Mutations in a nanobody directed at RidA

The target is the enamine deaminase RidA from Microbacteriaceae.

Target sequence: MTTLTIGPDRQAIVTTLWTPFYESSGVPAAIRDGDVLRATGHTGEDEDLTFSADAAHQIRRTFVNLGGTLQEAGFAWADVVELRSFHVGLRDQAEALQAIADEFLGRPLPAWTAVGVPELWDEGSVVEMSCTAVRRGR

Starting nanobody, numbered sequentially along the chain: QVQLQESGGGLVQPGGSLRLSCAASGSLDNFLGVGWYRQVPGKERELVATIIFNGKTFFADSARGRFTISRGNAKNTVYLQMNNLKPEDTAVYYCWSTLGRFFRTRTWGQGTQVTVSS

A model of the two together, with the target as the first chain:
């Protein structure tokens, strides 16, 4: 796992599992700029880098994977002010998405846009999320 | 595009061992993960074992303690060592890889039959 200083009070966050993606694409797991973190879209792969056929499992893994980047960057779920999520089969996921999100997010929920899409980047991926987090005075 | 070829399947008695090999036709320099699935006719493929780019390995509960997965040092080959085989291990075994250069796509081999019977 690596943080890369890329300017005054600015870092690129590259977690261990993100390393091959960063090396091939140049896209880090997140950019921290001062007290603001902008996380790249994270997906719901298991630790073995495979995707479950169970969408609810992928939803949970997506929160876990994005949460790992938040934690590594020094942020908590309570710091998330905006969440964007992308779903193959959104309406079929909606109930599970809300239930699982309640396990990670506090109330009020962050500003949240959820959209259905025809496909995501990785074969078998049906959930992807990115976020903006802010940690003023902590 | 990388192609995968499995070998090493066959007929074995309960308690026996087999070693499956998966050879890639091209470079795996940037692979994210390589693993094995198995499929019994009429059922969906079941994950058996995976080895990822940093050497970490993962196993299904049904395989844990009996199977090992390893990668050839110089190469494009992955092995699945299967010990203490049971009739429930009878299936077609597929090698699988995810390459992570710019796009992560899954590549599958053609499969090799493993039959465990007395």
């Amino acid at each position: 796992m690596t943080t890369l200083t890329i300017g005054p009070d600015r870092q690129a966050i590259v977690t261990t599992l993100w390393t091959p993606f960063y090396e091939s694409s140049g896209v880090p797991a997140a950019i921290r700029d001062g007290d603001v973190l902008r996380a790249t879209g994270h997906t719901g792969e298991d630790e073995d880098l495979t995707f479950s056929a169970d969408a609810a499992h992928q939803i949970r893994r997506t929160f876990v994977n994005l949460g790992g980047t938040l934690q590594e960057a020094g942020f908590a779920w309570a710091d998330v002010v905006e969440l964007r999520s992308f779903h193959v089969g959104l309406r079929d996921q909606a109930e599970a998405l809300q239930a699982i999100a309640d396990e990670f997010l506090g109330r009020p929920l962050p500003a949240w846009t959820a959209v259905g899409v025809p496909e995501l980047w990785d074969e078998g991926s049906v959930v992807e999320m990115s976020c903006t987090a802010v940690r003023r005075g902590r | 595009q990388v192609q995968l070829q499995e070998s090493g399947g066959g007929l074995v008695q309960p308690g026996g061992s087999l070693r499956l090999s998966c050879a890639a036709s091209g470079s795996l320099d940037n692979f994210l993960g390589v693993g094995w699935y198995r499929q019994v006719p009429g059922k969906e493929r079941e994950l058996v074992a995976t080895i990822i780019f940093n050497g970490k390995t993962f196993f299904a509960d049904s395989a844990r303690g009996r199977f090992t997965i390893s990668r050839g040092n110089a190469k494009n080959t992955v092995y699945l060592q299967m010990n203490n085989l049971k009739p429930e291990d009878t299936a077609v075994y597929y090698c699988w890889s995810t390459l992570g250069r710019f796009f992560r796509t899954r590549t599958w081999g053609q499969g090799t039959q493993v039959t465990v019977s007395s």

All structures and binding outcomes here are computed predictions, not experimental measurements.

1. Relative to the starting nanobody, the variant with phenylalanine 53 to leucine and phenylalanine 103 to histidine is predicted to bind better. The starting sequence has no reliable placement on the target. In the variant, Leu53 in CDR2 rests against Pro20 of a target helix, while His103 in CDR3 lies against the target's loop residue Asp122 and makes a backbone hydrogen bond to it. Leucine plausibly suits the nonpolar proline ring, and histidine the polar loop, though their contributions cannot be separated. This variant becomes the working design.

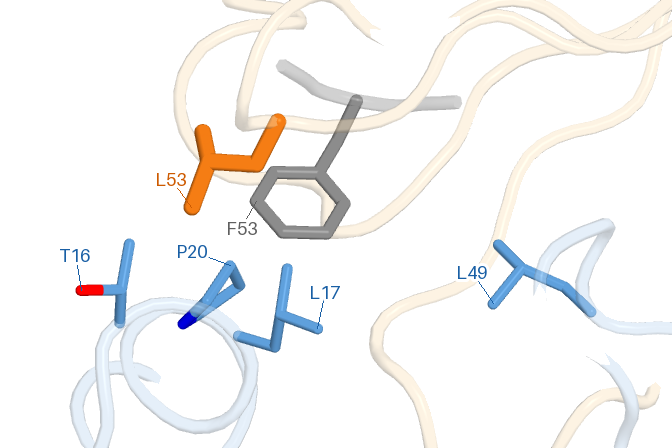
Phenylalanine 53 to leucine near target Leu17, Pro20 and Leu49, with the old side chain gray, the new one orange and target residues blue. Here and below, any dashes link polar atoms that lie close in one sampled model; some don't hold up in repeat predictions, and the text doesn't count them.

2. Mutating glycine 33 to asparagine, glycine 100 to alanine and arginine 101 to serine yields a much looser predicted binder. In the working design, Gly33 in CDR1 grazes target Leu49, and Gly100 in CDR3 grazes Asp122. Arg101 lies against the target's Trp18 and Phe21 and forms a salt bridge with Glu128. Serine is too short to reproduce those contacts, but the variant cannot be placed with confidence and the responsible mutation is unclear.

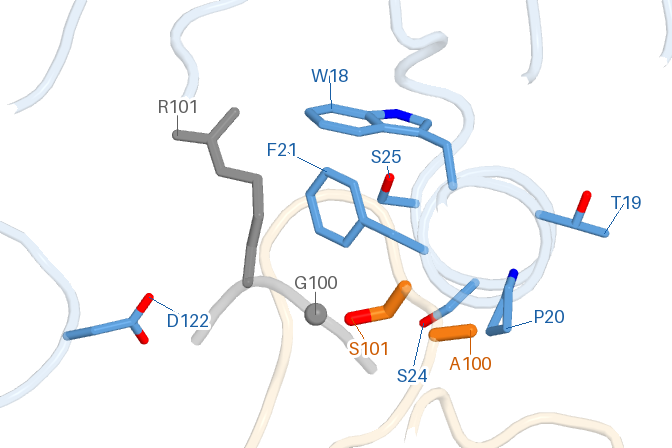
Arginine 101 to serine and glycine 100 to alanine, overlaid on the earlier pose near target Trp18, Phe21 and Asp122.

3. After leucine 32 to phenylalanine, glycine 100 to isoleucine and arginine 104 to tryptophan, the nanobody is expected to bind far more loosely. Leu32 in CDR1 normally nestles against target Leu17 and Leu49, while Gly100 and Arg104 only brush the target loop bearing Asp122. All three replacements add bulk, so crowding may explain why no dependable pose emerges.

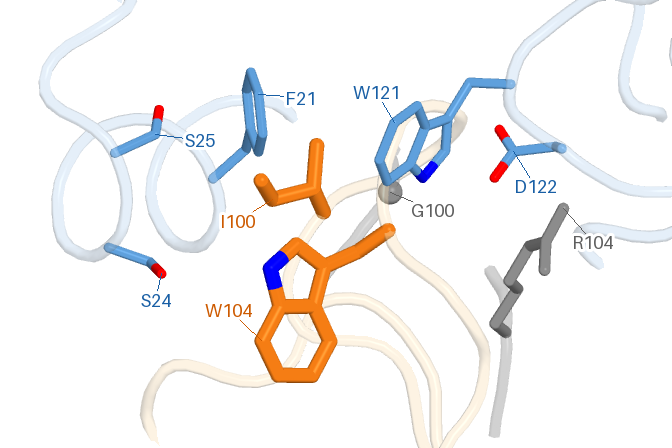
Arginine 104 to tryptophan and glycine 100 to isoleucine, overlaid on the earlier pose near target Phe21, Trp121 and Asp122.

4. The variant with leucine 53 to tyrosine and phenylalanine 102 to leucine is predicted to associate less readily than the working design. Its placement is uncertain. The mutations alter the Leu53 contact with target Pro20 and remove the Phe102 ring that meets target Phe21 and Trp121. Position 53 is aromatic again, as in the starting sequence, which hints that a smaller aliphatic side chain fits better there.

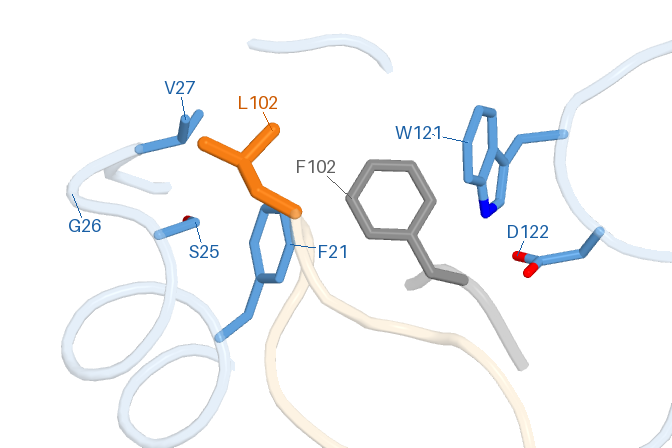
Phenylalanine 102 to leucine, overlaid on the earlier pose near target Phe21, Val27 and Trp121.

5. With isoleucine 52 to methionine and lysine 56 to arginine, predicted binding gets much worse. In the working design's CDR2, Ile52 presses on target Leu49 and Lys56 pairs with the charge of Glu47. The mutations preserve hydrophobicity and positive charge, yet no convincing pose remains. Side-chain shape may matter, but the contacts offer no clear explanation.

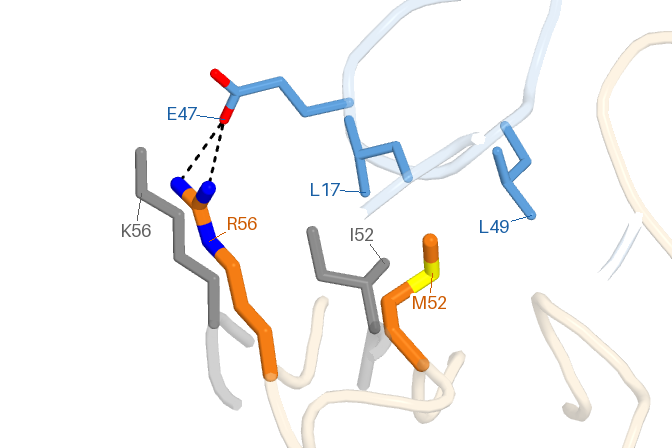
Isoleucine 52 to methionine and lysine 56 to arginine near target Leu17, Glu47 and Leu49.

6. Relative to the working design, the variant with glycine 33 to alanine and glycine 100 to phenylalanine is computed to bind far worse. The light contacts with target Leu49 and Asp122 give way to an unresolved pose. Glycine takes up little room and permits unusual backbone angles, so either mutation could obstruct the target or reshape a binding loop.

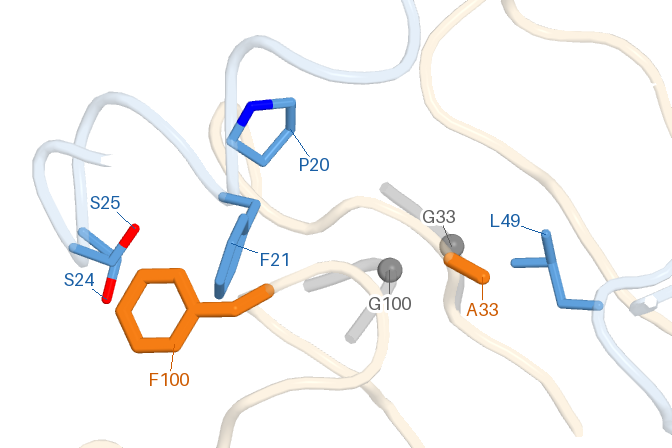
Glycine 100 to phenylalanine and glycine 33 to alanine, overlaid on the earlier pose near target Pro20, Phe21 and Leu49.

7. Applied to CDR1, asparagine 30 to valine, phenylalanine 31 to tryptophan and glycine 33 to serine yield a much weaker binder in the prediction. Asn30 and Phe31 only skim target Pro20 in the working design, and the variant has no settled position. Replacement of Gly33, beside target Leu49, recurs among the poorer variants and is a reasonable suspect.

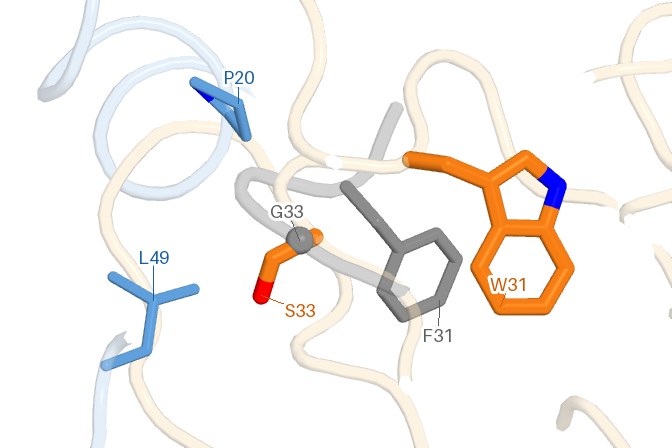
Glycine 33 to serine and phenylalanine 31 to tryptophan, overlaid on the earlier pose near target Pro20 and Leu49.

8. After isoleucine 52 to leucine and arginine 101 to isoleucine, the nanobody is expected to bind far more loosely. No reliable pose is found. Isoleucine cannot keep Arg101's salt bridge to target Glu128, while leucine moves the branch point of the side chain facing target Leu49. As with methionine, hydrophobicity alone may be insufficient at position 52, although neither mutation is isolated.

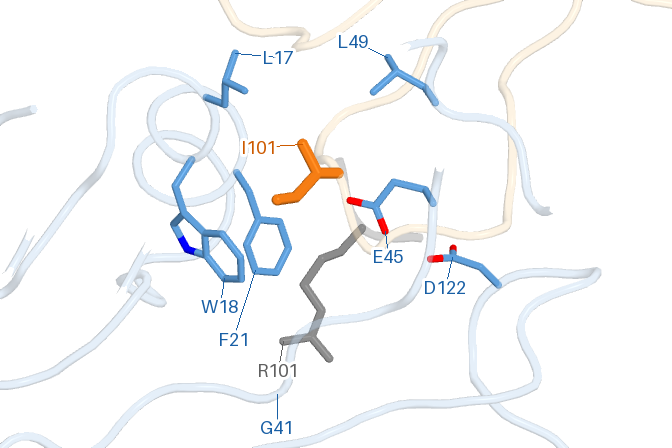
Arginine 101 to isoleucine, overlaid on the earlier pose near target Trp18, Phe21 and Glu45.

9. The variant with leucine 99 to phenylalanine, arginine 101 to asparagine and phenylalanine 102 to tyrosine is modelled as associating less readily. The original CDR3 residues cover target Pro20, Trp18, Phe21 and Trp121. A larger ring, a lost charge and an added hydroxyl may together disturb this largely nonpolar fit, but the pose is too uncertain to show how.

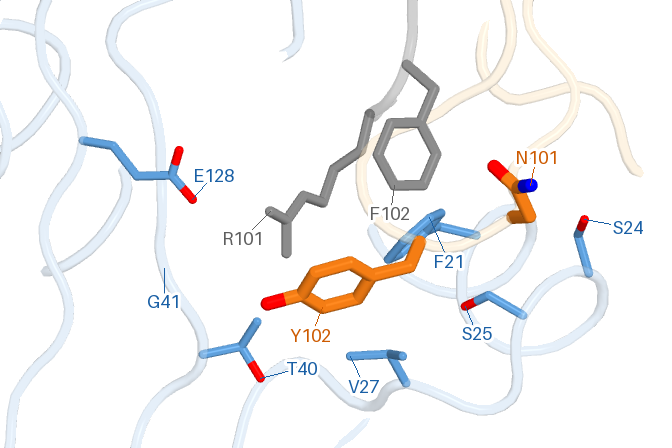
Arginine 101 to asparagine and phenylalanine 102 to tyrosine, overlaid on the earlier pose near target Phe21, Val27 and Glu128.

10. With glycine 33 to tryptophan and isoleucine 52 to tryptophan, computed binding gets much worse. Both original residues face target Leu49, and the variant has no trustworthy placement. Two indole rings probably take up the space that this leucine would otherwise occupy.

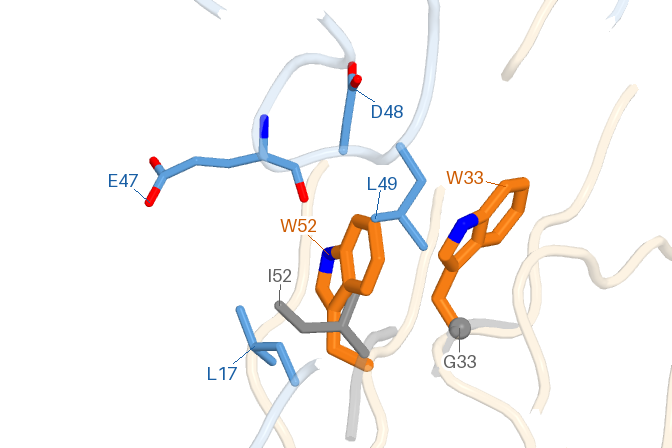
Isoleucine 52 to tryptophan and glycine 33 to tryptophan, overlaid on the earlier pose near target Leu17, Asp48 and Leu49.

11. Relative to the working design, the variant with glycine 33 to leucine and phenylalanine 58 to arginine is predicted to bind far worse. Phe58 in CDR2 normally lies along target Glu47 and Asp48. Arginine could in principle complement these acids, yet no credible pose results. Loss of the flat ring, added bulk beside target Leu49, or both may be responsible.

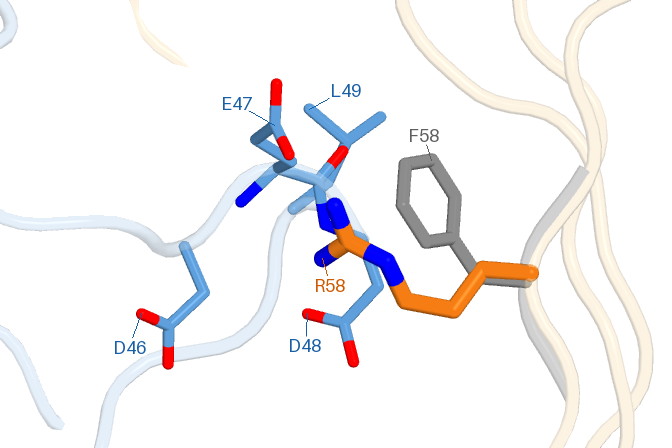
Phenylalanine 58 to arginine, overlaid on the earlier pose near target Glu47, Asp48 and Leu49.

12. Mutating asparagine 30 to aspartate, phenylalanine 31 to tyrosine and phenylalanine 102 to leucine yields a binder predicted to be about equivalent to the working design. Asp30 and Tyr31 remain at the fringe of target Pro20. Leu102 keeps contact with target Phe21 but no longer packs against Trp121, and its backbone hydrogen bond moves from Asp122 to Trp121. The nanobody's Thr50 gains contact with target Asp48. Since Leu102 is tolerated here, Tyr53 is the likelier cause of the decline in variant 4. The working design is unchanged.

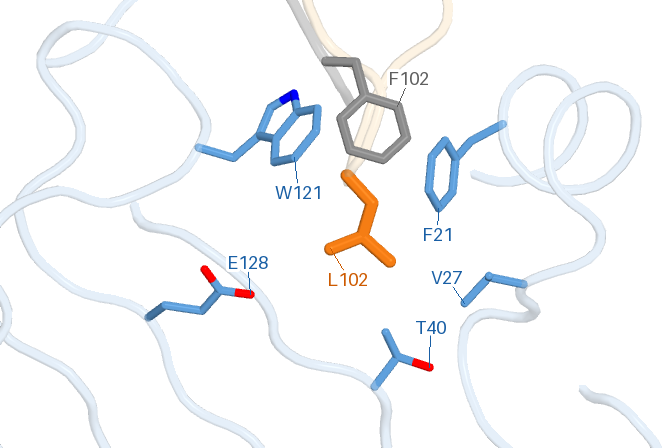
Phenylalanine 102 to leucine near target Phe21, Val27 and Trp121, with the old binder overlaid on the new pose.

13. After threonine 98 to valine and arginine 101 to glycine, the nanobody is predicted to bind more tightly. Thr98 in CDR3 merely grazes target Leu49, whereas Val98, with a methyl in place of the hydroxyl, sits firmly against it. Gly101 gives up the Glu128 salt bridge and only brushes target Pro20, Phe21 and Ser24. The pose shifts, and Gly100 forms a hydrogen bond with target Phe21, backbone to backbone. Phe102 leaves target Trp121 to rest on Ser25 and make a backbone hydrogen bond to Ser24. The salt bridge is thus dispensable, and glycine may allow a rearrangement that serine, isoleucine and asparagine do not, although Val98 could equally account for the gain. Both mutations enter the working design.

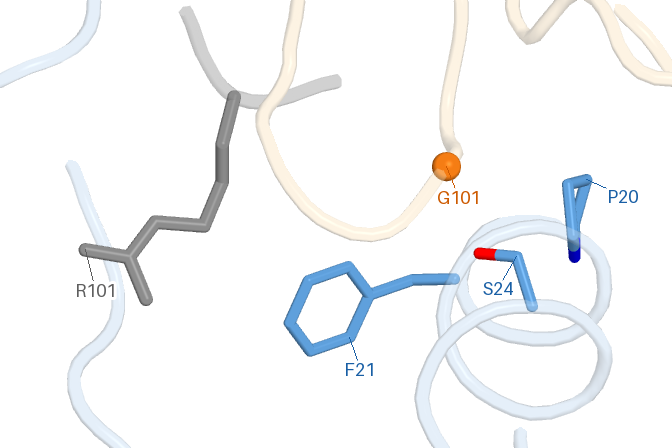
Arginine 101 to glycine near target Pro20, Phe21 and Ser24, with the old binder overlaid on the new pose.

14. The variant with glycine 33 to asparagine and glycine 100 to alanine is predicted to associate far less readily than the new working design. Gly33 still borders target Leu49 before the change, and Gly100 bonds to the backbone of Phe21; afterwards the pose is undetermined. These mutations also appear in variant 2, so the decline does not require its Ser101.

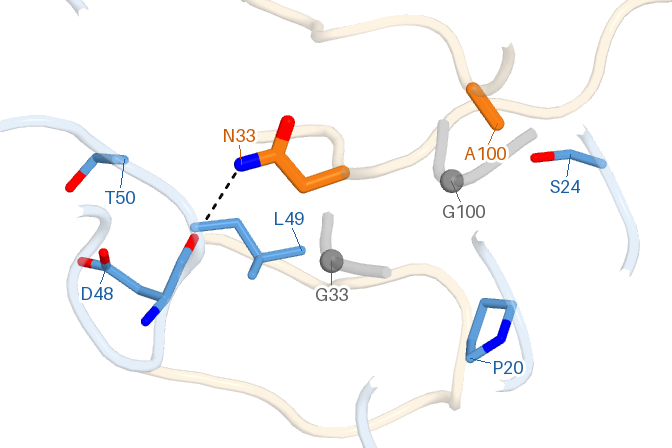
Glycine 100 to alanine and glycine 33 to asparagine near target Pro20, Ser24 and Leu49.

15. With glycine 100 to alanine, threonine 105 to isoleucine and arginine 106 to glutamine, predicted binding gets better. Ala100 fits against target Pro20 and Phe21, and its backbone hydrogen bond goes to Ser24 instead of Phe21. Position 105 makes no lasting contact either way. Arg106 lies against target Phe51 and Asp122, with a salt bridge to Asp122 and a hydrogen bond to the Leu49 backbone; Gln106 exchanges all this for a hydrogen bond to the Glu123 backbone. The nanobody's Leu32 gains target Phe21, and Phe102 gains Val27 and Trp121, while backbone hydrogen bonds from Phe102 to Ser24 and from Arg104 to Trp121 disappear. Closer nonpolar packing may explain the improvement, though no single mutation can be credited. Alanine's tolerance here implicates Asn33 in variant 14. All three mutations are kept.

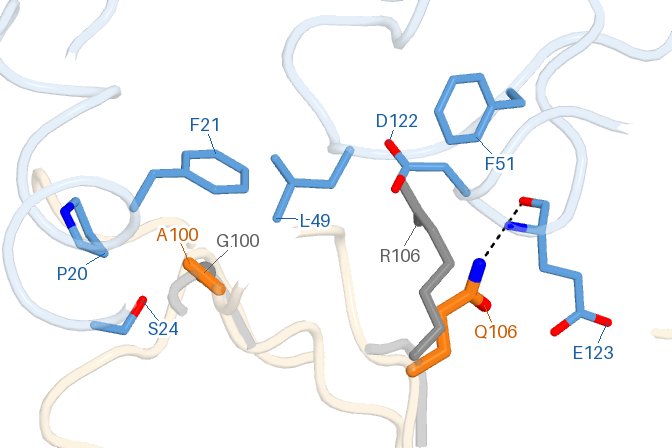
Glycine 100 to alanine and arginine 106 to glutamine near target Pro20, Phe21, Asp122 and Glu123.

Variant 15 is the best design overall and combines the mutations of variants 1, 13 and 15. It is predicted to bind far better than the starting nanobody, with moderate confidence in the modelled interface.

Final sequence: QVQLQESGGGLVQPGGSLRLSCAASGSLDNFLGVGWYRQVPGKERELVATIILNGKTFFADSARGRFTISRGNAKNTVYLQMNNLKPEDTAVYYCWSVLAGFHRIQTWGQGTQVTVSS

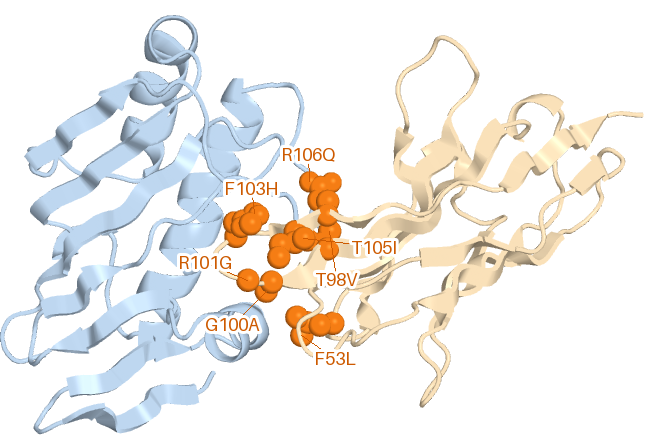
The whole final complex, with the target pale blue, the nanobody pale orange and side chains that differ from the start shown as orange spheres.

The predictions favor a binder that covers two nonpolar features of RidA. Target Leu49 is surrounded by the nanobody's Leu32, Ile52, Trp96 and Val98, with glycine at position 33 apparently leaving it room. The helical face bearing target Leu17, Pro20 and Phe21 takes modest aliphatic side chains, namely Leu32, Leu53 and Ala100, with a flexible Gly101 next in the loop. Nearby, the nanobody's Phe102 spans target Ser25, Val27 and Trp121, and His103 both lies against and hydrogen-bonds to Trp121.

The target's acidic loops receive charged and polar partners. The nanobody's Lys56 pairs with Glu47, while Phe58 shelters Glu47 and Asp48. Arg104 forms salt bridges with target Glu45 and Asp122, hydrogen-bonds to Thr43 and lies against Phe21 and Phe51, and Gln106 reaches the Glu123 backbone. The predictions disfavor any side chain at nanobody position 33, replacement of Ile52, aromatic residues at position 53 and large residues at position 100. Each of these cautions is an inference, because every variant carries more than one mutation.